# Nanobody edits at the surface of a histidine phosphatase family protein

The target is a histidine phosphatase family protein from Candidatus Uhrbacteria: MNYNFTDSVLLVIRHGEFDKFGRMTEDSFKQALSFGQTHLSNITLAGVVISEKIRTLITAATICRGGGAQTDSGFCSLHDSGSDDIAQIKTELIKICLQIIDKNKKGVGGNLLMVTHLPILIAINKEAGGNSALVFPPLSGLMINLDPLSGKFTIIERMC

The starting nanobody, numbered sequentially along its chain, is: EVQLVESGGGLVEAGGSLRLSCVASGLTRPIYIMAWFRQVPGQEREFVSHINMATGSTYYADSVKGRFTISRDNAKNAMYLQMNELKPDDTAVYYCAARQGLRNNYFEPDGYDFWGQGTQVTVSS

Folding the sequences together gives this model.
């Protein structure tokens, strides 16, 4: 059977800390740059997924700058569901993954960076069968596999 | 330090079968992908097959599809390659490879962080 790899790999990360004036803290800025340098150097991202909140965009851009990462599909925003509605989030992620697979003609899934919020990250961890006692400080998260055909999340590794 | 140890190579007549094993040890992080490559003297390492250790998804080079089956045992941090209907052209040193974390390419040697020492497979006509 000629099986093409259609899974997408998502690096799902909680956004950094922002001060009361809406600016990323110096510590989070350094952490985001360092995260990018550690995990995304020499990596091509098929896409970057953010929310409608500016703090996810700023965090994602800083991570990408730290690794010198480029993205083929640019930044894609999930619509603000107003909550951790995992069914809606999964549906939107599957649409993005299928668009990337279709665009990628090679039949190979892409590397995605997703910068998101704590409730969403907790919901993804639970859906993937992860340890419910895990905590996710800013700039931490999960490396997961998303099968866009089945919609199944599989945890590969916890990211610190 | 991560170590990969291959076993199961040997001499076999054309049409025969062999089963290769690779066991990983020294892990402090999970292995994402394990793969088999092979090399004939004077040539570059050639991709044979890989398996996603988290999902079980597999991929095969065209030259081995239908004859080779890759599998895993996560409890042992091991992968296997069942090689059936062996041909003289399958003669090579077979290498186990593994990677942790993200990489851009699963089909080239530079996509892998760790390598075994190799096991010889010789298929006589």
């Amino acid at each position: 059977m000629n099986y093409n790899f259609t899974d997408s790999v998502l690096l799902v990360i909680r956004h950094g800390e922002f001060d009361k004036f809406g600016r990323m803290t110096e510590d989070s800025f350094k952490q985001a740059l360092s995260f990018g340098q550690t995990h995304l150097s020499n990596i091509t991202l098929a896409g970057v997924v953010i929310s409608e909140k500016i703090r996810t965009l700023i965090t994602a851009a800083t991570i990408c700058r730290g690794g010198g990462a480029q993205t083929d599909s640019g930044f894609c925003s999930l619509h603000d569901s107003g909550s951790d509605d995992i069914a809606q989030i999964k549906t939107e992620l599957i649409k993005i993954c299928l668009q990337i697979i279709d665009k990628n003609k090679k039949g190979v899934g892409g590397n995605l960076l997703m910068v998101t919020h704590l409730p969403i990250l907790i919901a993804i961890n639970k859906e993937a069968g992860g340890n419910s006692a895990l905590v996710f400080p800013p700039l931490s998260g999960l490396m997961i596999n998303l099968d866009p055909l089945s919609g199944k999340f599989t945890i590969i590794e916890r990211m610190c | 330090e991560v170590q990969l140890v291959e076993s199961g190579g040997g001499l076999v007549e054309a049409g025969g079968s062999l089963r290769l094993s690779c066991v990983a040890s020294g892990l402090t992080r999970p292995i994402y992908i394990m793969a088999w490559f092979r090399q004939v003297p004077g040539q570059e390492r050639e991709f044979v097959s890989h398996i996603n250790m988290a999902t079980g998804s597999t991929y095969y080079a065209d030259s081995v599809k239908g004859r080779f089956t890759i599998s895993r045992d996560n409890a042992k941090n091991a992968m296997y390659l069942q090689m059936n209907e062996l041909k003289p052209d399958d003669t090579a040193v077979y290498y186990c490879a593994a990677r942790q974390g993200l990489r851009n390419n699963y089909f080239e040697p530079d996509g892998y962080d760790f390598w075994g020492q190799g096991t010889q497979v010789t298929v006589s006509s």

All structures and effects on binding described here come from computation rather than experiment.

## CDR2 and CDR3 at the target's loops

The first candidate, S57L in CDR2, ranks far worse than the starting design, which remains the baseline. S57 hydrogen-bonds to target D7, and the leucine variant has no reliable pose. A bulky nonpolar group probably sits poorly beside this carboxylate.

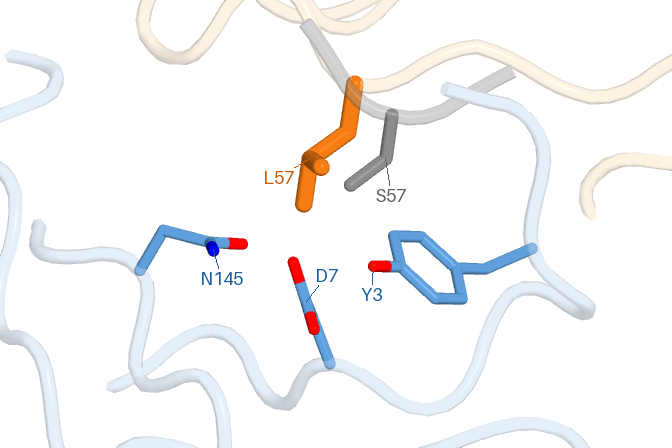
S57L is shown near target Y3, D7 and N145, with the old side chain gray, the new one orange and target residues blue. Throughout, dashed lines are the polar contacts of just the one model drawn; only those that persist from model to model count as bonds in the text.

Together, G101I and N104E in CDR3 are predicted to destabilize the complex greatly. G101 grazes target M143 and E157, while N104 hydrogen-bonds to the backbone of target N42 and T44 and rests against I43 and T44. The candidate cannot be placed confidently, and either the added bulk or the new charge could be responsible.

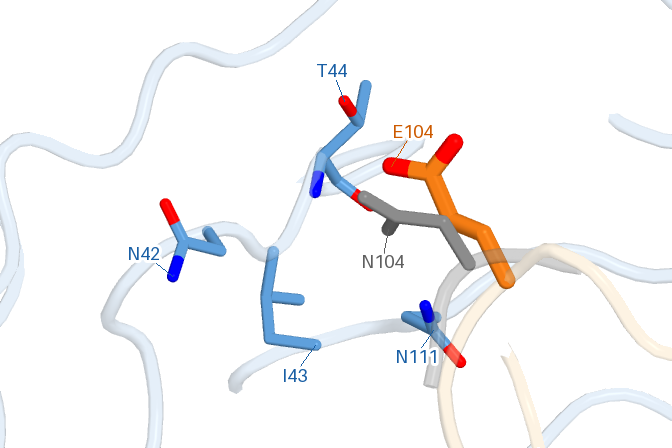
N104E is overlaid on the baseline pose near target N42, I43 and T44.

N104I alone also ranks far worse, leaving the pose uncertain. Like glutamate, isoleucine cannot donate side-chain hydrogen bonds to the target backbone, which suggests that the asparagine amide matters in this baseline.

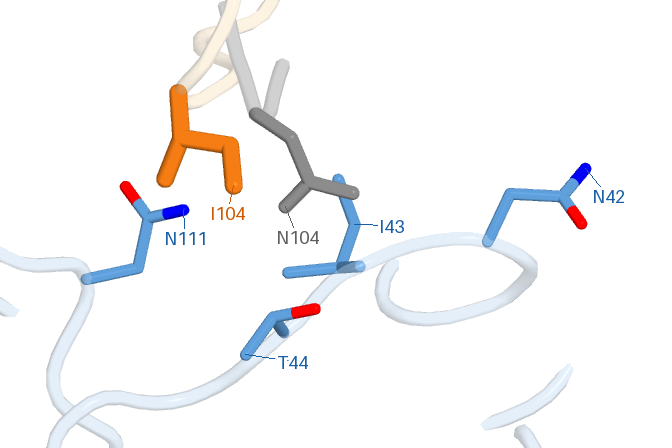
N104I is overlaid on the baseline pose beside target N42, I43 and T44.

## The hydrophobic patch around target V9

Pairing P30I in CDR1 with L102V in CDR3 gives a far worse ranking. P30 lies against target E157, and L102 nestles among target V9, L11, I43 and M143. No dependable pose emerges. Valine may be too short for this patch, but losing the rigid proline could also contribute.

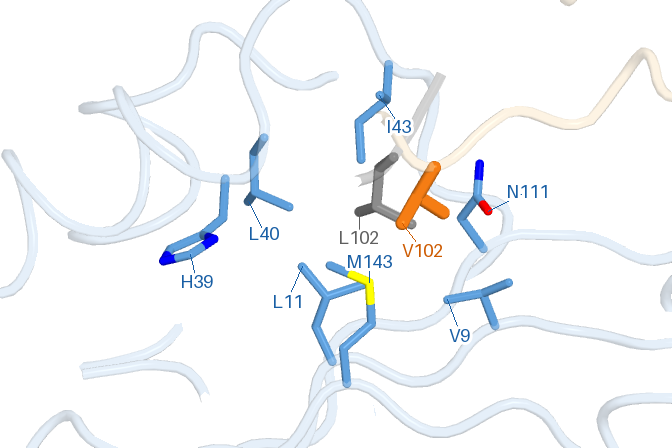
L102V is shown among target V9, L11, I43 and M143.

L102F is predicted to destabilize the complex severely, and its placement is unresolved. Phenylalanine is still hydrophobic, so the likely difficulty is fitting a broad, rigid ring where leucine sits.

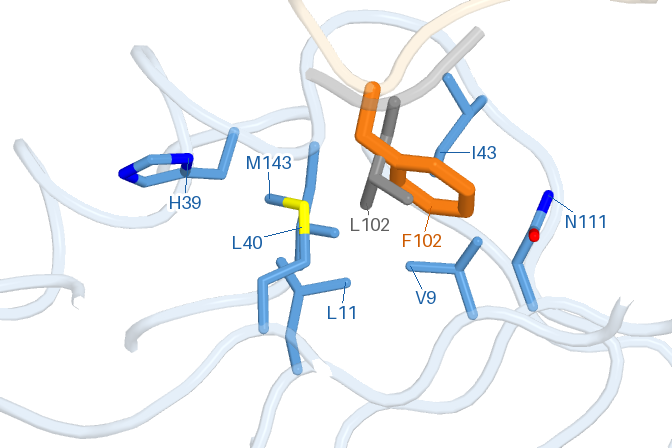
L102F appears with target V9, L11, L40, I43 and M143.

L102Y likewise ranks far worse and lacks a trustworthy pose. Tyrosine presumably shares the shape problem while bringing a hydroxyl into largely nonpolar surroundings.

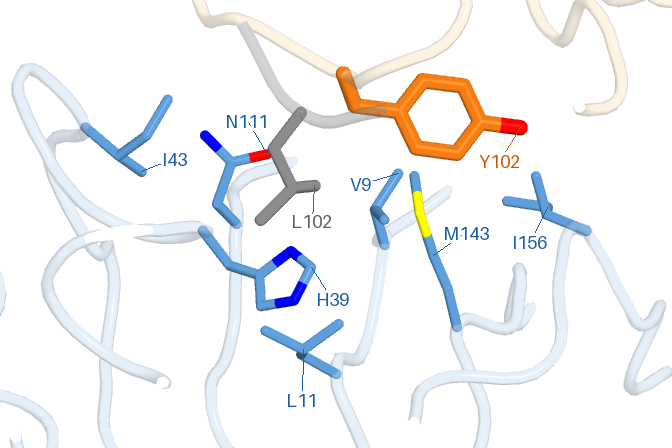
L102Y is overlaid on the baseline pose among target V9, L11, I43 and M143.

## The target's strands and N-terminal segment

A candidate combining A54V in CDR2 with R103L and Y106R in CDR3 ranks better and becomes the baseline. V54 settles against target T154 and I156, which alanine only brushed. R103 skimmed target I43 and N111, whereas L103 meets target V9 and forms a backbone hydrogen bond with N111. R106 keeps tyrosine's contact with target F5 and adds V108.

Elsewhere, binder Y32, T55 and F107 gain contacts with target N145, D7 and K106, respectively, while T55 leaves target T154 and N104 loses its bond to target T44. Fuller nonpolar coverage of the strands may explain the gain, although no single edit can be credited.

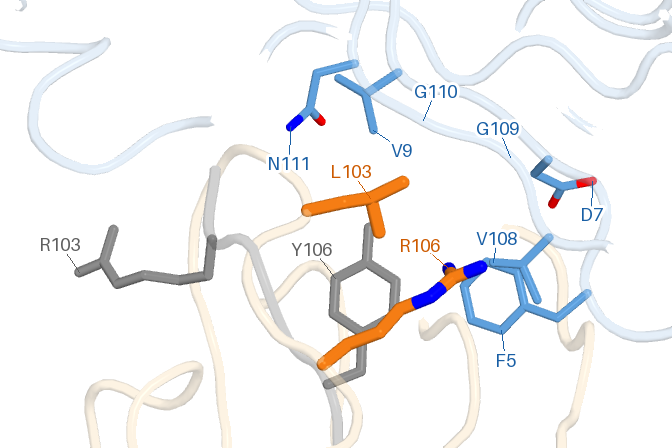
R103L and Y106R are shown with target F5, V9, V108 and N111.

F107G in CDR3 is predicted to stabilize the complex and is carried forward. The phenylalanine leaned on target K106 and V108, whereas glycine only just reaches target M1 and Y3. Binder N52, T55 and S57 also lose hydrogen bonds to target D7. These contact changes do not explain the improvement.

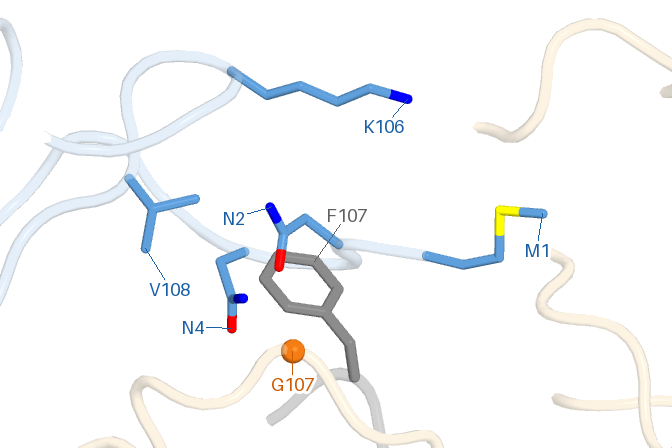
F107G is shown near target M1, K106 and V108.

## Contacts around target M143, N145 and E157

With Y32D in CDR1 and V54L in CDR2, the design ranks far worse than the baseline. Y32 covers target V9, N145 and I156 and hydrogen-bonds to N145, while V54 contacts target T154 and I156. The new pose is uncertain. Aspartate gives up the aromatic surface and leucine may crowd the strand, but their effects cannot be separated.

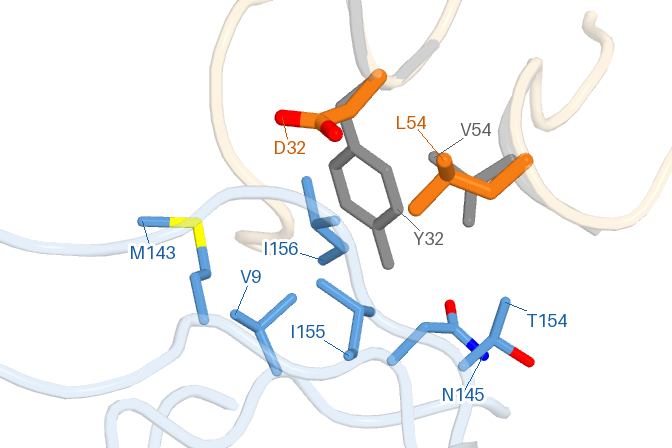
Y32D and V54L are overlaid on the baseline pose near target V9, N145, T154 and I156.

A large predicted destabilization follows R29N in CDR1 with G107Y in CDR3, and no reliable pose is found. Neutral asparagine cannot keep R29's salt bridge to target E157. Tyrosine also puts a ring back near the target's N-terminus, at a position where removing one helped, so either edit may be costly.

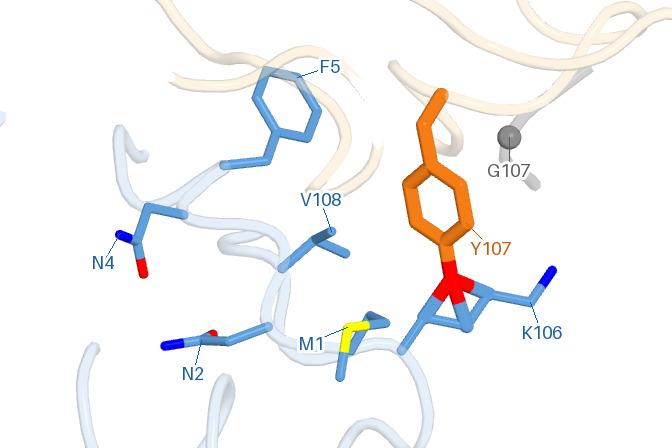
G107Y appears with target M1, F5, K106 and V108.

T55L in CDR2 ranks far worse. Threonine sits against target N145, and the leucine variant has no well-defined placement. A small polar side chain plausibly suits this amide neighbour better than a larger hydrocarbon.

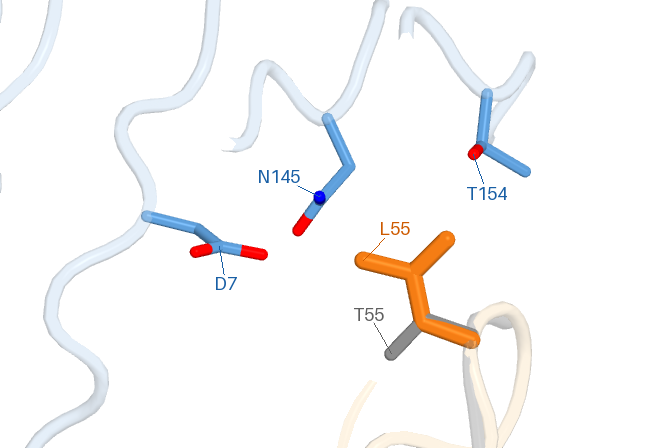
T55L is overlaid on the baseline pose beside target D7, N145 and T154.

Combining Y32W in CDR1 with I51L and T55K in CDR2 is predicted to destabilize the complex strongly. Y32 and T55 both meet target N145, whereas I51 has no persistent target contact. Larger side chains at 32 and 55 might overcrowd that spot, but with simultaneous edits and no dependable pose, the cause stays open.

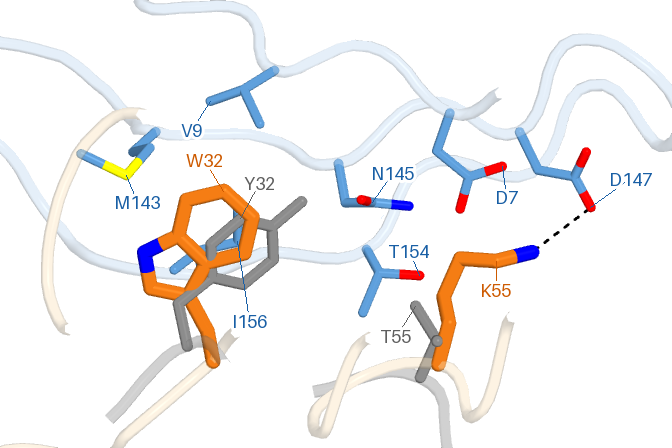
Y32W and T55K are shown near target D7, V9, N145 and I156.

L102A in CDR3 ranks far worse, and the pose shifts. Leucine contacts target V9, I43, N111 and M143, while alanine reaches only V9 and I156. Binder L103 gains target L11 and I43, and T55 gains target T154. In CDR1, however, R29 and P30 lose close packing with target E157, as does Y32 with target V9. The nanobody seems to fill the vacated space at the expense of CDR1.

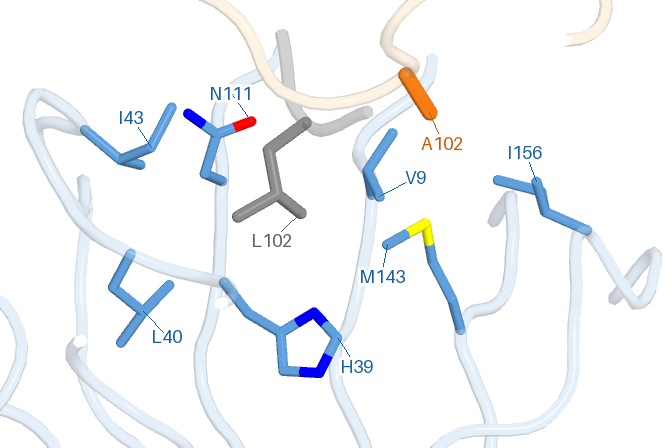
L102A is shown among target V9, I43, M143 and I156.

R29E in CDR1 with E108Q in CDR3 is predicted to destabilize the complex sharply, leaving its geometry unresolved. R29E replaces the salt-bridge partner of target E157 with a like charge, whereas E108 only grazes target M1. Repulsion is a reasonable explanation, though this candidate does not isolate it.

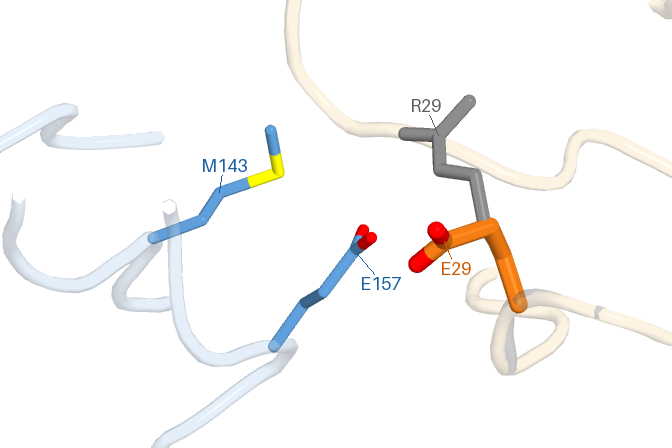
R29E is overlaid on the baseline pose near target M143 and E157.

## The bases of the CDRs and target F5

I51E in CDR2 ranks far worse. Neither residue contacts the target steadily, and the loss of binder L103's contact with target G110 hardly explains so large an effect. Position 51 usually faces a nanobody's core, where a charge could disturb the support for CDR2.

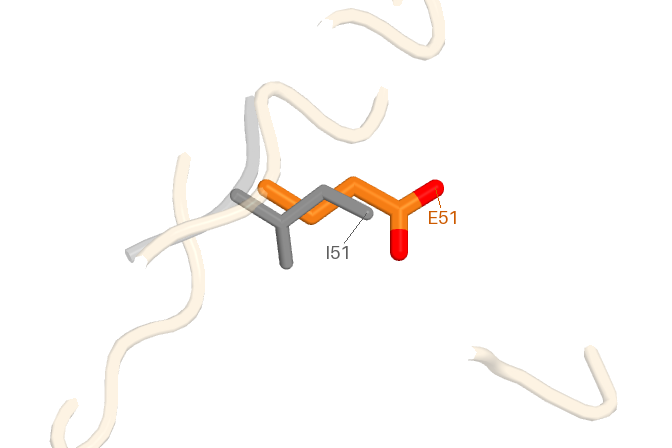
I51E is shown with no target residue close enough to draw.

The candidate carrying I33A in CDR1 and R99H in CDR3 ranks better and becomes the baseline. I33 lay against target F5 and R99 brushed target I43, but neither replacement holds a lasting target contact. Binder L103 now presses against target N111, and R106 gains a hydrogen bond to the backbone of target D7, while R29 fits less closely against target E157. The benefit may be indirect, with smaller side chains letting CDR3 settle, and it cannot be assigned to either edit.

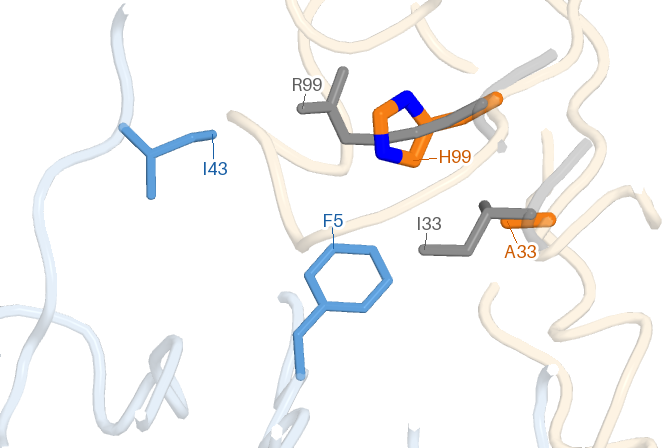
I33A and R99H are shown with target F5 and I43.

Y59N in CDR2 ranks worse and is not kept. Tyrosine spans target N4 and F5, whereas asparagine retains only F5, suggesting that the ring's reach is useful here.

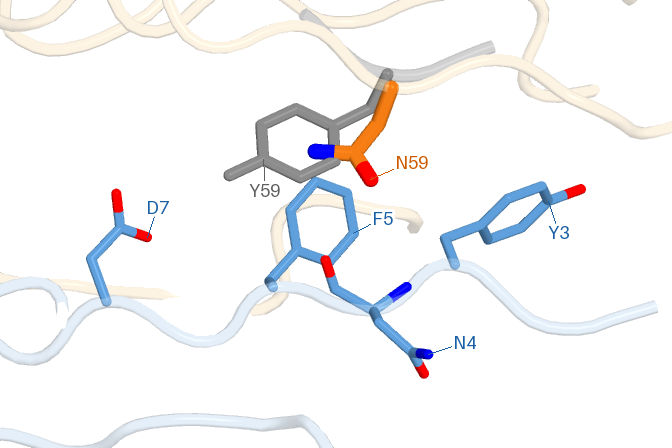
Y59N is shown beside target Y3, N4, F5 and D7.

## The whole interface

The best design carries I33A, A54V, R99H, R103L, Y106R and F107G. It ranks far better than the start, and its interface is predicted with confidence.

Its sequence is: EVQLVESGGGLVEAGGSLRLSCVASGLTRPIYAMAWFRQVPGQEREFVSHINMVTGSTYYADSVKGRFTISRDNAKNAMYLQMNELKPDDTAVYYCAAHQGLLNNRGEPDGYDFWGQGTQVTVSS

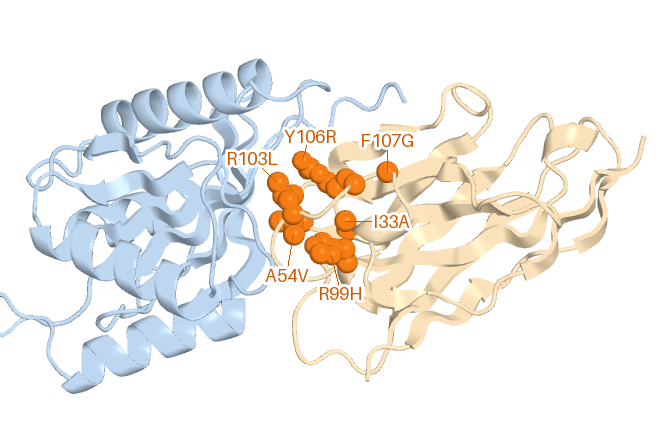
The final complex is shown with the target pale blue, the binder pale orange and the side chains that differ from the start as orange spheres.

The predictions favor a closely fitted hydrophobic centre. Binder position 102 calls for leucine against target V9, L11, I43 and M143, since alanine and both aromatic replacements fare poorly. Nearby, L103 covers target V9 and N111, V54 meets target T154 and I156, and Y32 combines ring contacts with a hydrogen bond to target N145, although support for these residues comes from combined edits.

Around that centre, the favored design pairs R29 with target E157 and R106 with target D7 through salt bridges, and lays aromatic Y59 across target N4 and F5. It keeps small polar residues at 55 and 57 and glycine at 107. The predictions argue against bulky nonpolar groups at 55 and 57, an acidic residue at 51 and, less certainly, replacing N104 or giving up the positive charge at 29.